The target was the small subunit of phosphomevalonate dehydratase from the TACK group.

Target sequence: MRLRCRRVVGGRGEGEAVVSKKPLSFLEGVDVKTGVIIDPELEAVGETVSGKVLVFPWCRGSTVGTYAIYGLASNGVAPSAMVCVEADIVSAVGCAMAGIPLVHRVERNPLTVIRSGDYVVVDADRGVVEVMSRRLGKRSRRL

Starting minibinder sequence: MEEFLKELEKLYKEVLKNKDFQEKILLKALRKVHKYFQKGLKDAFENGEDVDLSDHPEIFSFLREFYKALHKDRR

Predicted complex (target, then binder):
Amino acid sequence: MRLRCRRVVGGRGEGEAVVSKKPLSFLEGVDVKTGVIIDPELEAVGETVSGKVLVFPWCRGSTVGTYAIYGLASNGVAPSAMVCVEADIVSAVGCAMAGIPLVHRVERNPLTVIRSGDYVVVDADRGVVEVMSRRLGKRSRRL
Amino acid sequence: MEEFLKELEKLYKEVLKNKDFQEKILLKALRKVHKYFQKGLKDAFENGEDVDLSDHPEIFSFLREFYKALHKDRR
């Protein structure tokens, strides 16, 4: 499945999807040293974002969260790319500082068409998100 | 937004050309430029403007250096 989107931060990244249907605070909700989601209100709690394509609606909380995103990259545990419903100052600046490709305004809601465990390619330079289900005819145990 | 980001690059460069200033004066000028940047981006997102930061890597190089200067001790 190929989806058009809008570039916020350029580049290309790919990996397994980690999907959060609720907004994220990178300052409070992610362990900067490990990339593990620690917010107990999120279904994705316990998942690492490291090397994954992180899919979420937008960031919440303080603009200090831009430095939390940068901290993930500095610690070698950043996502390979981010896909959000709508970018915000925290996601945009954080990803730009960290060198993480970021897209938003996907032509179909990424929270409904991408499931955790899907393999996702984000080509921000071309404005394309490519989703490859790991459940080609079979259910993944990771659902 | 493109013209805003180009203006912002000029502002950062002007501040950094005067690196002979005392560190406190330099940091104060950088904080002002940073606040201007944050306000411009916030307004753009709130107005639904297209925001694309891809072609302005120098801004974020400056922001990384500014962050390091503010947080010498990362705790």

Nothing here was measured: every structure and every effect on binding came from a computational prediction.

Round 1 tried L30I/H34Q/Q38K in the binder's second helix. L30 had no stable partner, H34 hydrogen-bonded to target Y67, and Q38 rested against target I89. Predicted affinity worsened sharply. The variant could not be placed reliably on the target, leaving no way to tell which substitution was responsible.

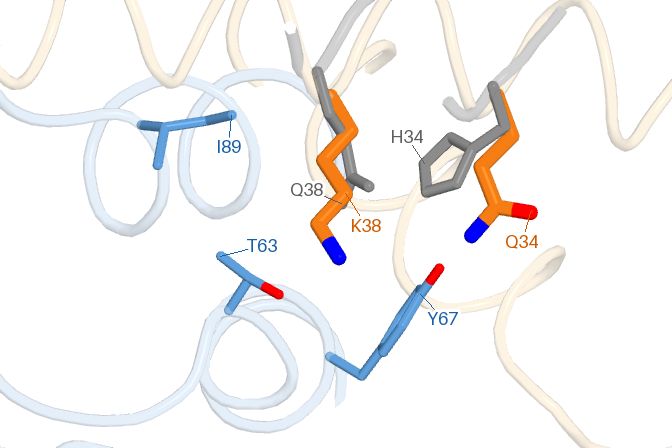
H34Q and Q38K overlaid on the earlier pose near target T63, Y67 and I89, with old side chains in gray, new ones in orange and target residues in blue. Throughout, dashed lines are the polar contacts of just the one model drawn; the text counts only contacts that most of the models share.

Round 2 made F60L/R64P/R74Q. In the third helix, F60 covered target V93, A96 and M97, while R64 lay against target Y70 and M97 and hydrogen-bonded to the latter's backbone. R74, in the tail, had no lasting contact. Once these changes were made, the modelled interaction was badly undermined. No dependable pose emerged. Proline may have disrupted the helix, though it was not tested alone.

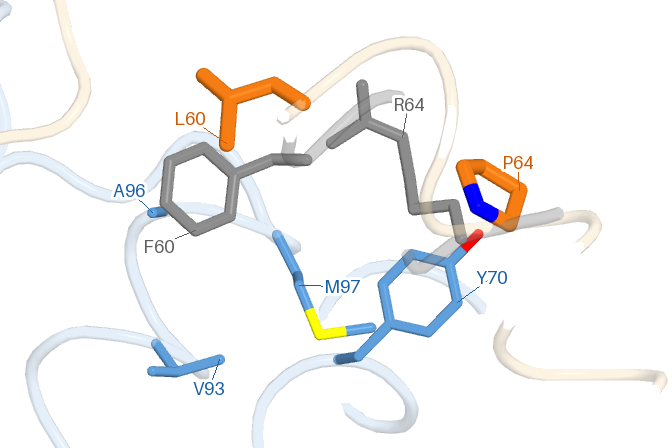
F60L and R64P overlaid on the earlier pose, with target Y70, V93, A96 and M97.

Round 3 tested V51I in the loop between the second and third helices, where valine only grazed target R7 and V8. When it was introduced into the starting design, predicted binding weakened. The pose was too uncertain to suggest why.

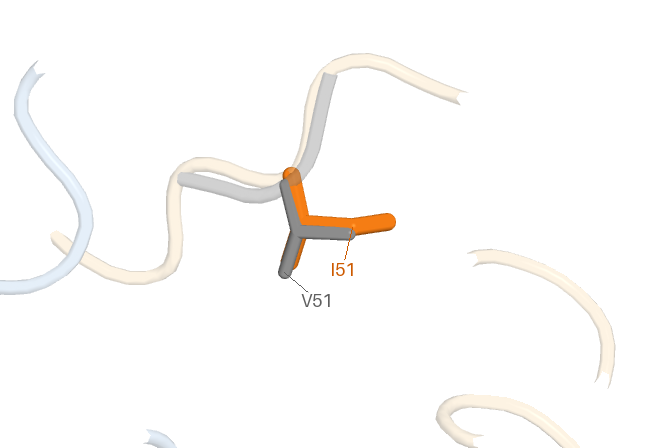
V51I, with no target residue near enough to be drawn.

Round 4 combined H34Q/G48D/L53I. H34 hydrogen-bonded to target Y67, and in the loop the G48 backbone bonded to target R105. L53 paired backbones with target V8 and touched A92. The result was an improvement in predicted binding, and this variant became the current lead.

The pose shifted. Q34 hydrogen-bonded to target T66 and the T63 backbone, and touched I89. D48 formed salt bridges with target R6 and R105, while I53 kept the backbone pairing and reached target A92, V93 and A96. Binder L26, L27 and L30 picked up contacts, though F37 and F45 lost some. An acid between two arginines plausibly helped, but no substitution could be credited alone.

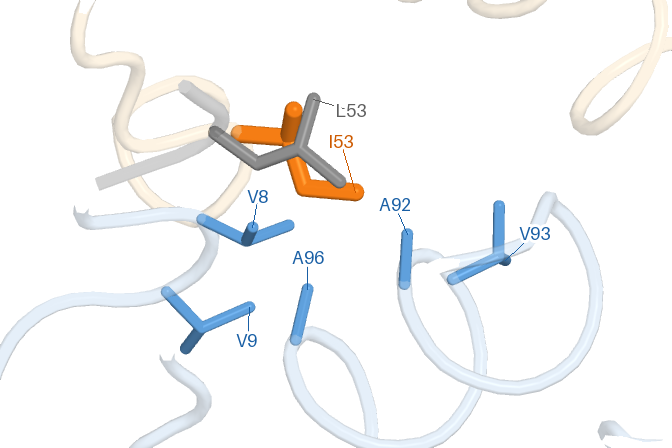
L53I beside target V8, V9, A92, V93 and A96.

Round 5 tried F45W/D50Y. F45, in the second helix, sat against target V8, A87 and H104. In the loop, D50 formed a salt bridge with target R6 and bonded to the R7 backbone. Introduced into the current lead, the pair produced a loss in predicted binding. W45 kept the old contacts, but Y50 merely leaned on target R7, and binder D48 lost its bridge to target R105. Removing the acid probably loosened the loop's polar network, although tryptophan may also have contributed.

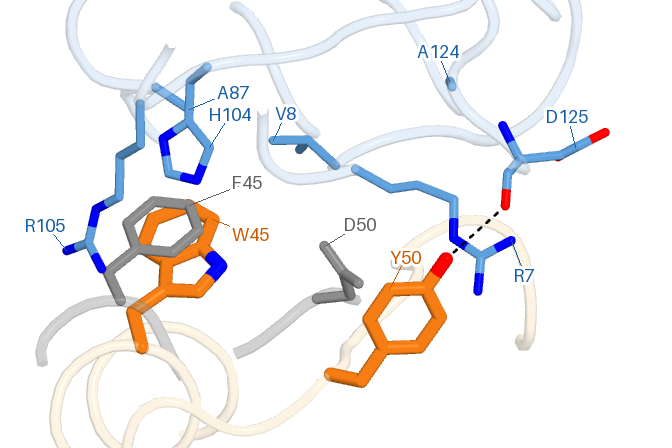
F45W and D50Y among target residues including R7, V8, A87, H104 and R105.

Round 6 made L26M/L30Q/L63Q. The L26 backbone hydrogen-bonded to target Y67, L30 touched target T66 and Y67, and L63, in the third helix, met target Y67 and M97. Computed affinity fell steeply, and no convincing complex formed. Polar glutamines likely suited this greasy patch poorly.

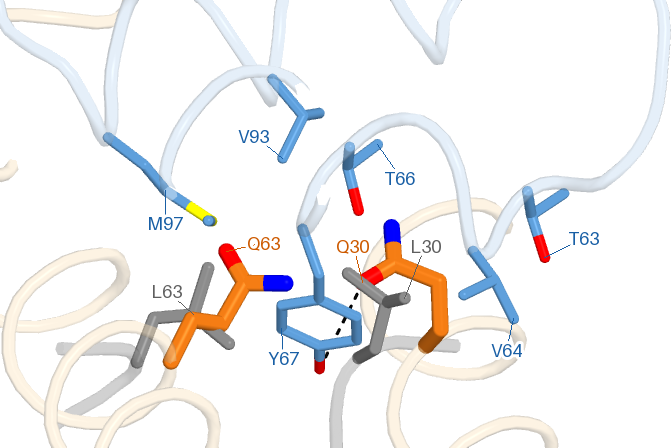
L30Q and L63Q near target T63, V64, T66, Y67, V93 and M97.

Round 7 tested L30Y alone, replacing the leucine that lay against target T66 and Y67. With this change, the predicted interaction was severely undermined. Y30 kept both partners and reached target M97, but target Y67 lost its hydrogen bond to binder L26 and its contact with binder L63. The larger ring may have crowded its neighbours.

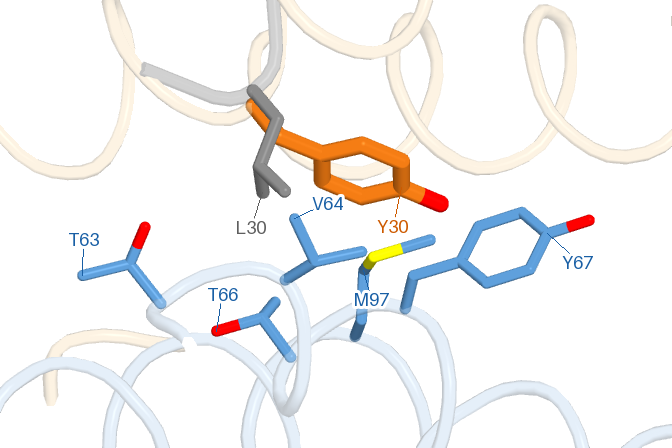
L30Y with target T63, V64, T66, Y67 and M97.

Round 8 returned to V51I. In the current lead, V51 made backbone hydrogen bonds with target R7 and nestled against V8. When isoleucine was introduced here, predicted binding improved, and the substitution was carried forward. I51 kept the same partners, binder L41 gained target I89 and A92, and binder F60 let go of target V93. The contrast with round 3 suggested that the extra carbon became useful only after the loop had settled against the target's strand.

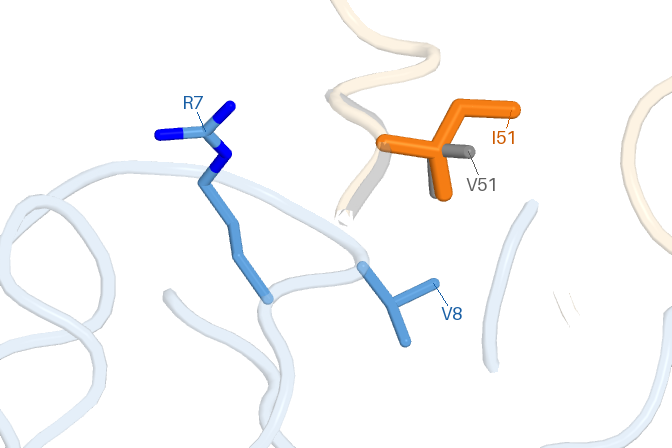
V51I next to target R7 and V8.

Round 9 combined L30Q/F45P/Y67W. L30 touched target T66 and Y67, and F45 met target V8, A87, H104 and R105. The binder's own Y67, in the third helix, lay across target Y67, Y70, G71 and M97. What followed was a large decline in modelled binding, with no trustworthy pose. Swapping a well-packed ring for proline within a helix was one likely cause, though any of the substitutions could have hurt.

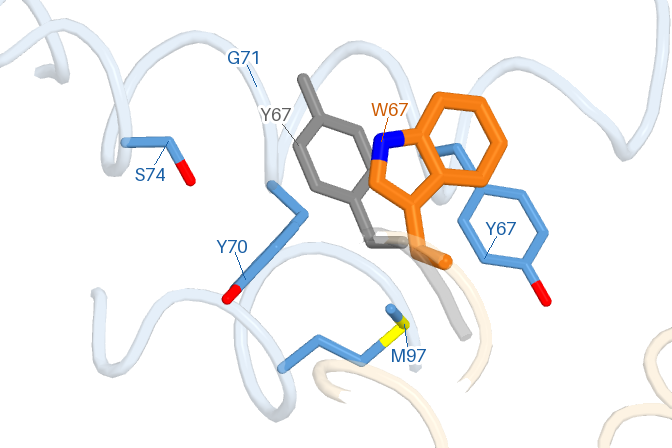
Binder Y67W facing target Y67, Y70, G71, S74 and M97.

Round 10 tried S54P/L63F. S54, in the loop, touched target A96, and L63 rested on target Y67 and M97. Added to the current lead, these produced a heavy loss in predicted binding. The binder's placement became uncertain, perhaps because proline constrained the loop or phenylalanine was too bulky.

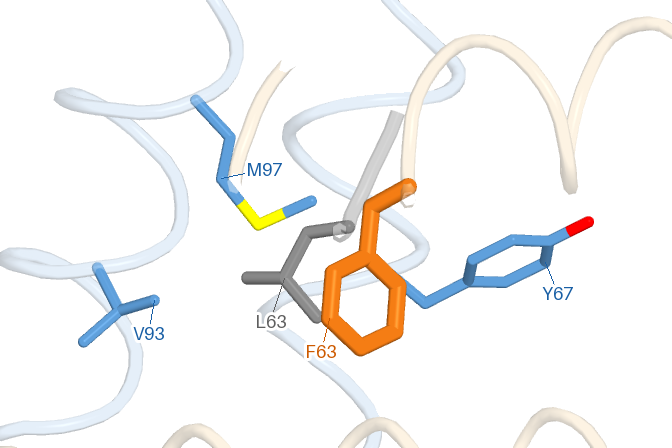
L63F near target Y67, V93 and M97.

Round 11 made F37L/D48Y. F37, in the second helix, only brushed target I89 and V93, while D48 bridged target R6 and R105. Expected affinity dropped sharply, and no reliable arrangement was found. Tyrosine could not supply those salt bridges, a plausible explanation, although F37 may also have supported the binder's fold.

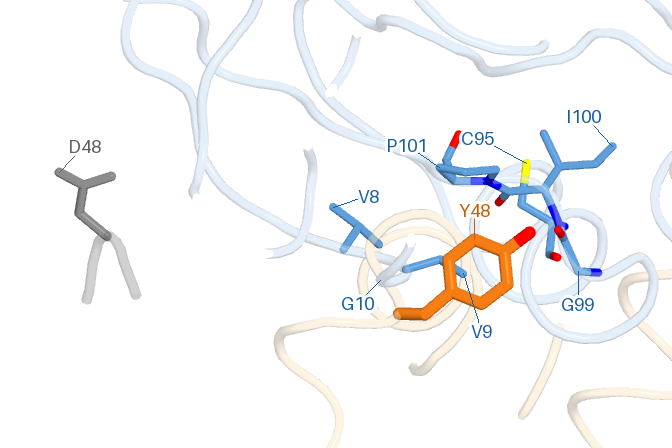
D48Y overlaid on the earlier pose, with target residues including V8, V9, G10 and P101.

Round 12 tested L30S/Q34F/I51V. L30 contacted target T66 and Y67, Q34 hydrogen-bonded to target T63 and T66, and I51 ran alongside target R7 and V8. Once all were replaced, the computed interaction was greatly weakened, leaving no credible pose. Losing leucine's packing, losing glutamine's hydrogen bonds and undoing round 8 could each have played a part.

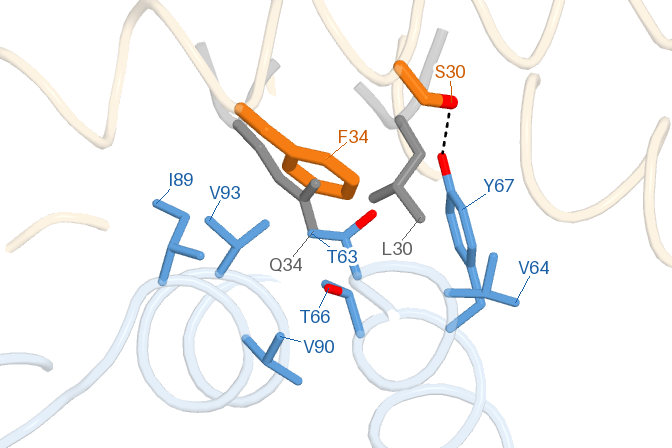
Q34F and L30S with target T63, V64, T66, Y67, I89, V90 and V93.

Round 13 tried L30F, again at the leucine facing target T66 and Y67. When it was introduced into the current lead, predicted binding weakened. Like tyrosine, F30 reached target M97 while the L26 hydrogen bond and L63 contact with target Y67 disappeared. Rings seemed to fit poorly here, and tyrosine's hydroxyl may have accounted for its larger penalty.

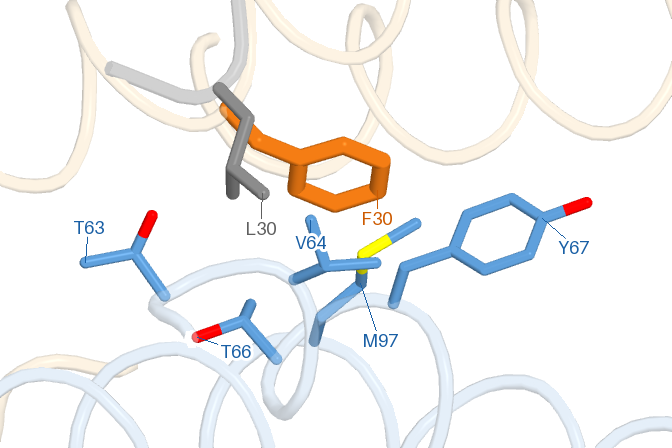
L30F beside target T63, V64, T66, Y67 and M97.

Round 14 combined L27W/S54Y/R64L. L27, in the second helix, touched target V64, S54 met target A96, and R64 held target Y70 and M97. These changes brought a steep decline in predicted binding. With no clear pose, the cause remained open: the rings may have been too large, and leucine could not reproduce arginine's hydrogen bond to the target backbone.

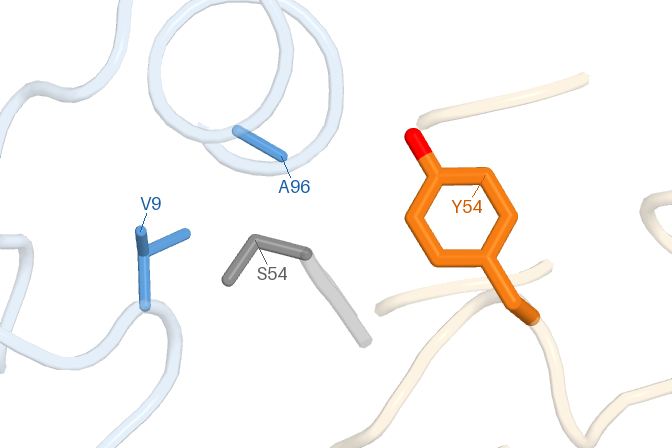
S54Y overlaid on the earlier pose, near target V9 and A96.

Round 15 made L30I/F66M. L30 sat on target T66 and Y67, and F66, in the third helix, just skimmed target Y67. Introduced together, they produced a gain in predicted binding, and both were kept. I30 added target T63, M66 had no persistent contact, and binder L26 and L27 settled against target Y67, although Q34 lost its bond to the target T63 backbone. Isoleucine may have let the helix pack more closely in the shifted pose. It had also appeared in round 1, with different companions, and its own effect was never isolated.

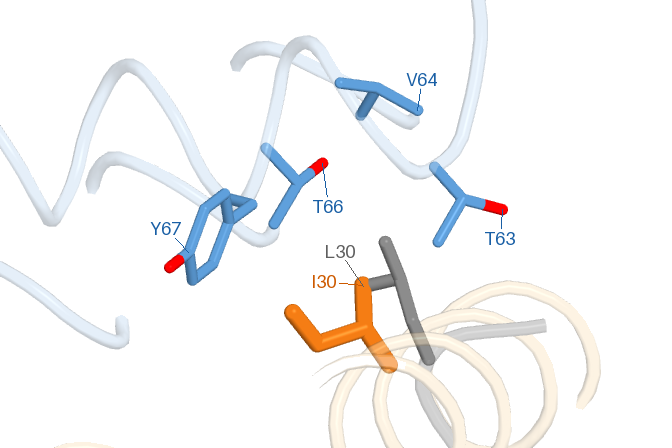
L30I with target T63, V64, T66 and Y67.

Round 16 tried K17A/S54A/L70V. K17, in the first helix, had no regular target partner, S54 touched target A96, and L70, in the third helix, leaned on target Y67. Once these were made, the modelled interaction was strengthened, and the variant became the current lead. A17 stayed out of the interface, A54 kept its partner, V70 drew back from target Y67, and binder E23 packed against that ring. Alanine may have suited the small, nonpolar target A96, but the contacts did not clearly explain the gain.

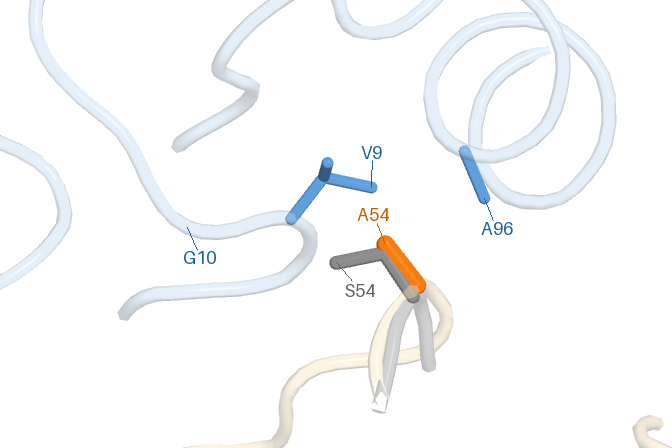
S54A near target V9, G10 and A96.

That design was the best overall, with far better predicted binding than the start. It carried K17A/L30I/H34Q/G48D/V51I/L53I/S54A/F66M/L70V.

Final sequence: MEEFLKELEKLYKEVLANKDFQEKILLKAIRKVQKYFQKGLKDAFENDEDIDIADHPEIFSFLREMYKAVHKDRR

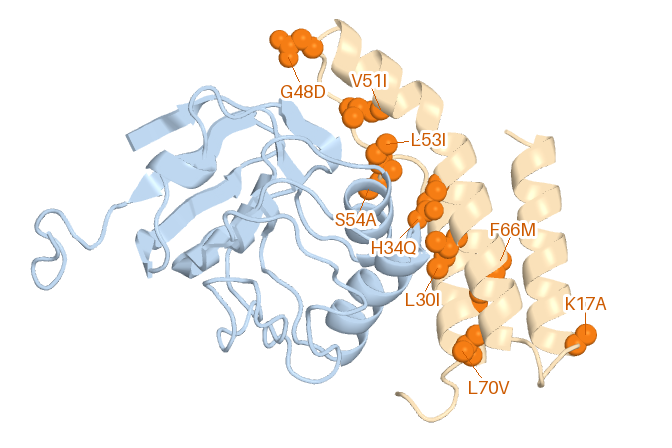
The final complex, with the target in pale blue, the binder in pale orange and side chains that differ from the start as orange spheres.

The predictions favored a binder loop that paired its backbone with target R7 and V8, with acids at 48 and 50 to meet target R6 and R105, isoleucines at 51 and 53, and a small residue at 54 against target A96. In the second helix, they favored aliphatic side chains at 26, 27 and 30 around target V64, T66 and Y67, and glutamine at 34 to hydrogen-bond with target T63 and T66. Binder L41 and F45 covered the nonpolar surface around target I89, A92 and V8. In the third helix, binder F60, L63, R64 and Y67 stayed in every lead, covering target A96, M97 and Y70.

The clearest thing to avoid was an aromatic ring at binder position 30. Predicted binding also suffered in variants that put polar residues at 30 or 63, replaced a loop acid with tyrosine, or placed proline at 45, 54 or 64, though those lessons came from combined substitutions. Preferences also depended on context: isoleucine at 51 was favored only after the pose had shifted.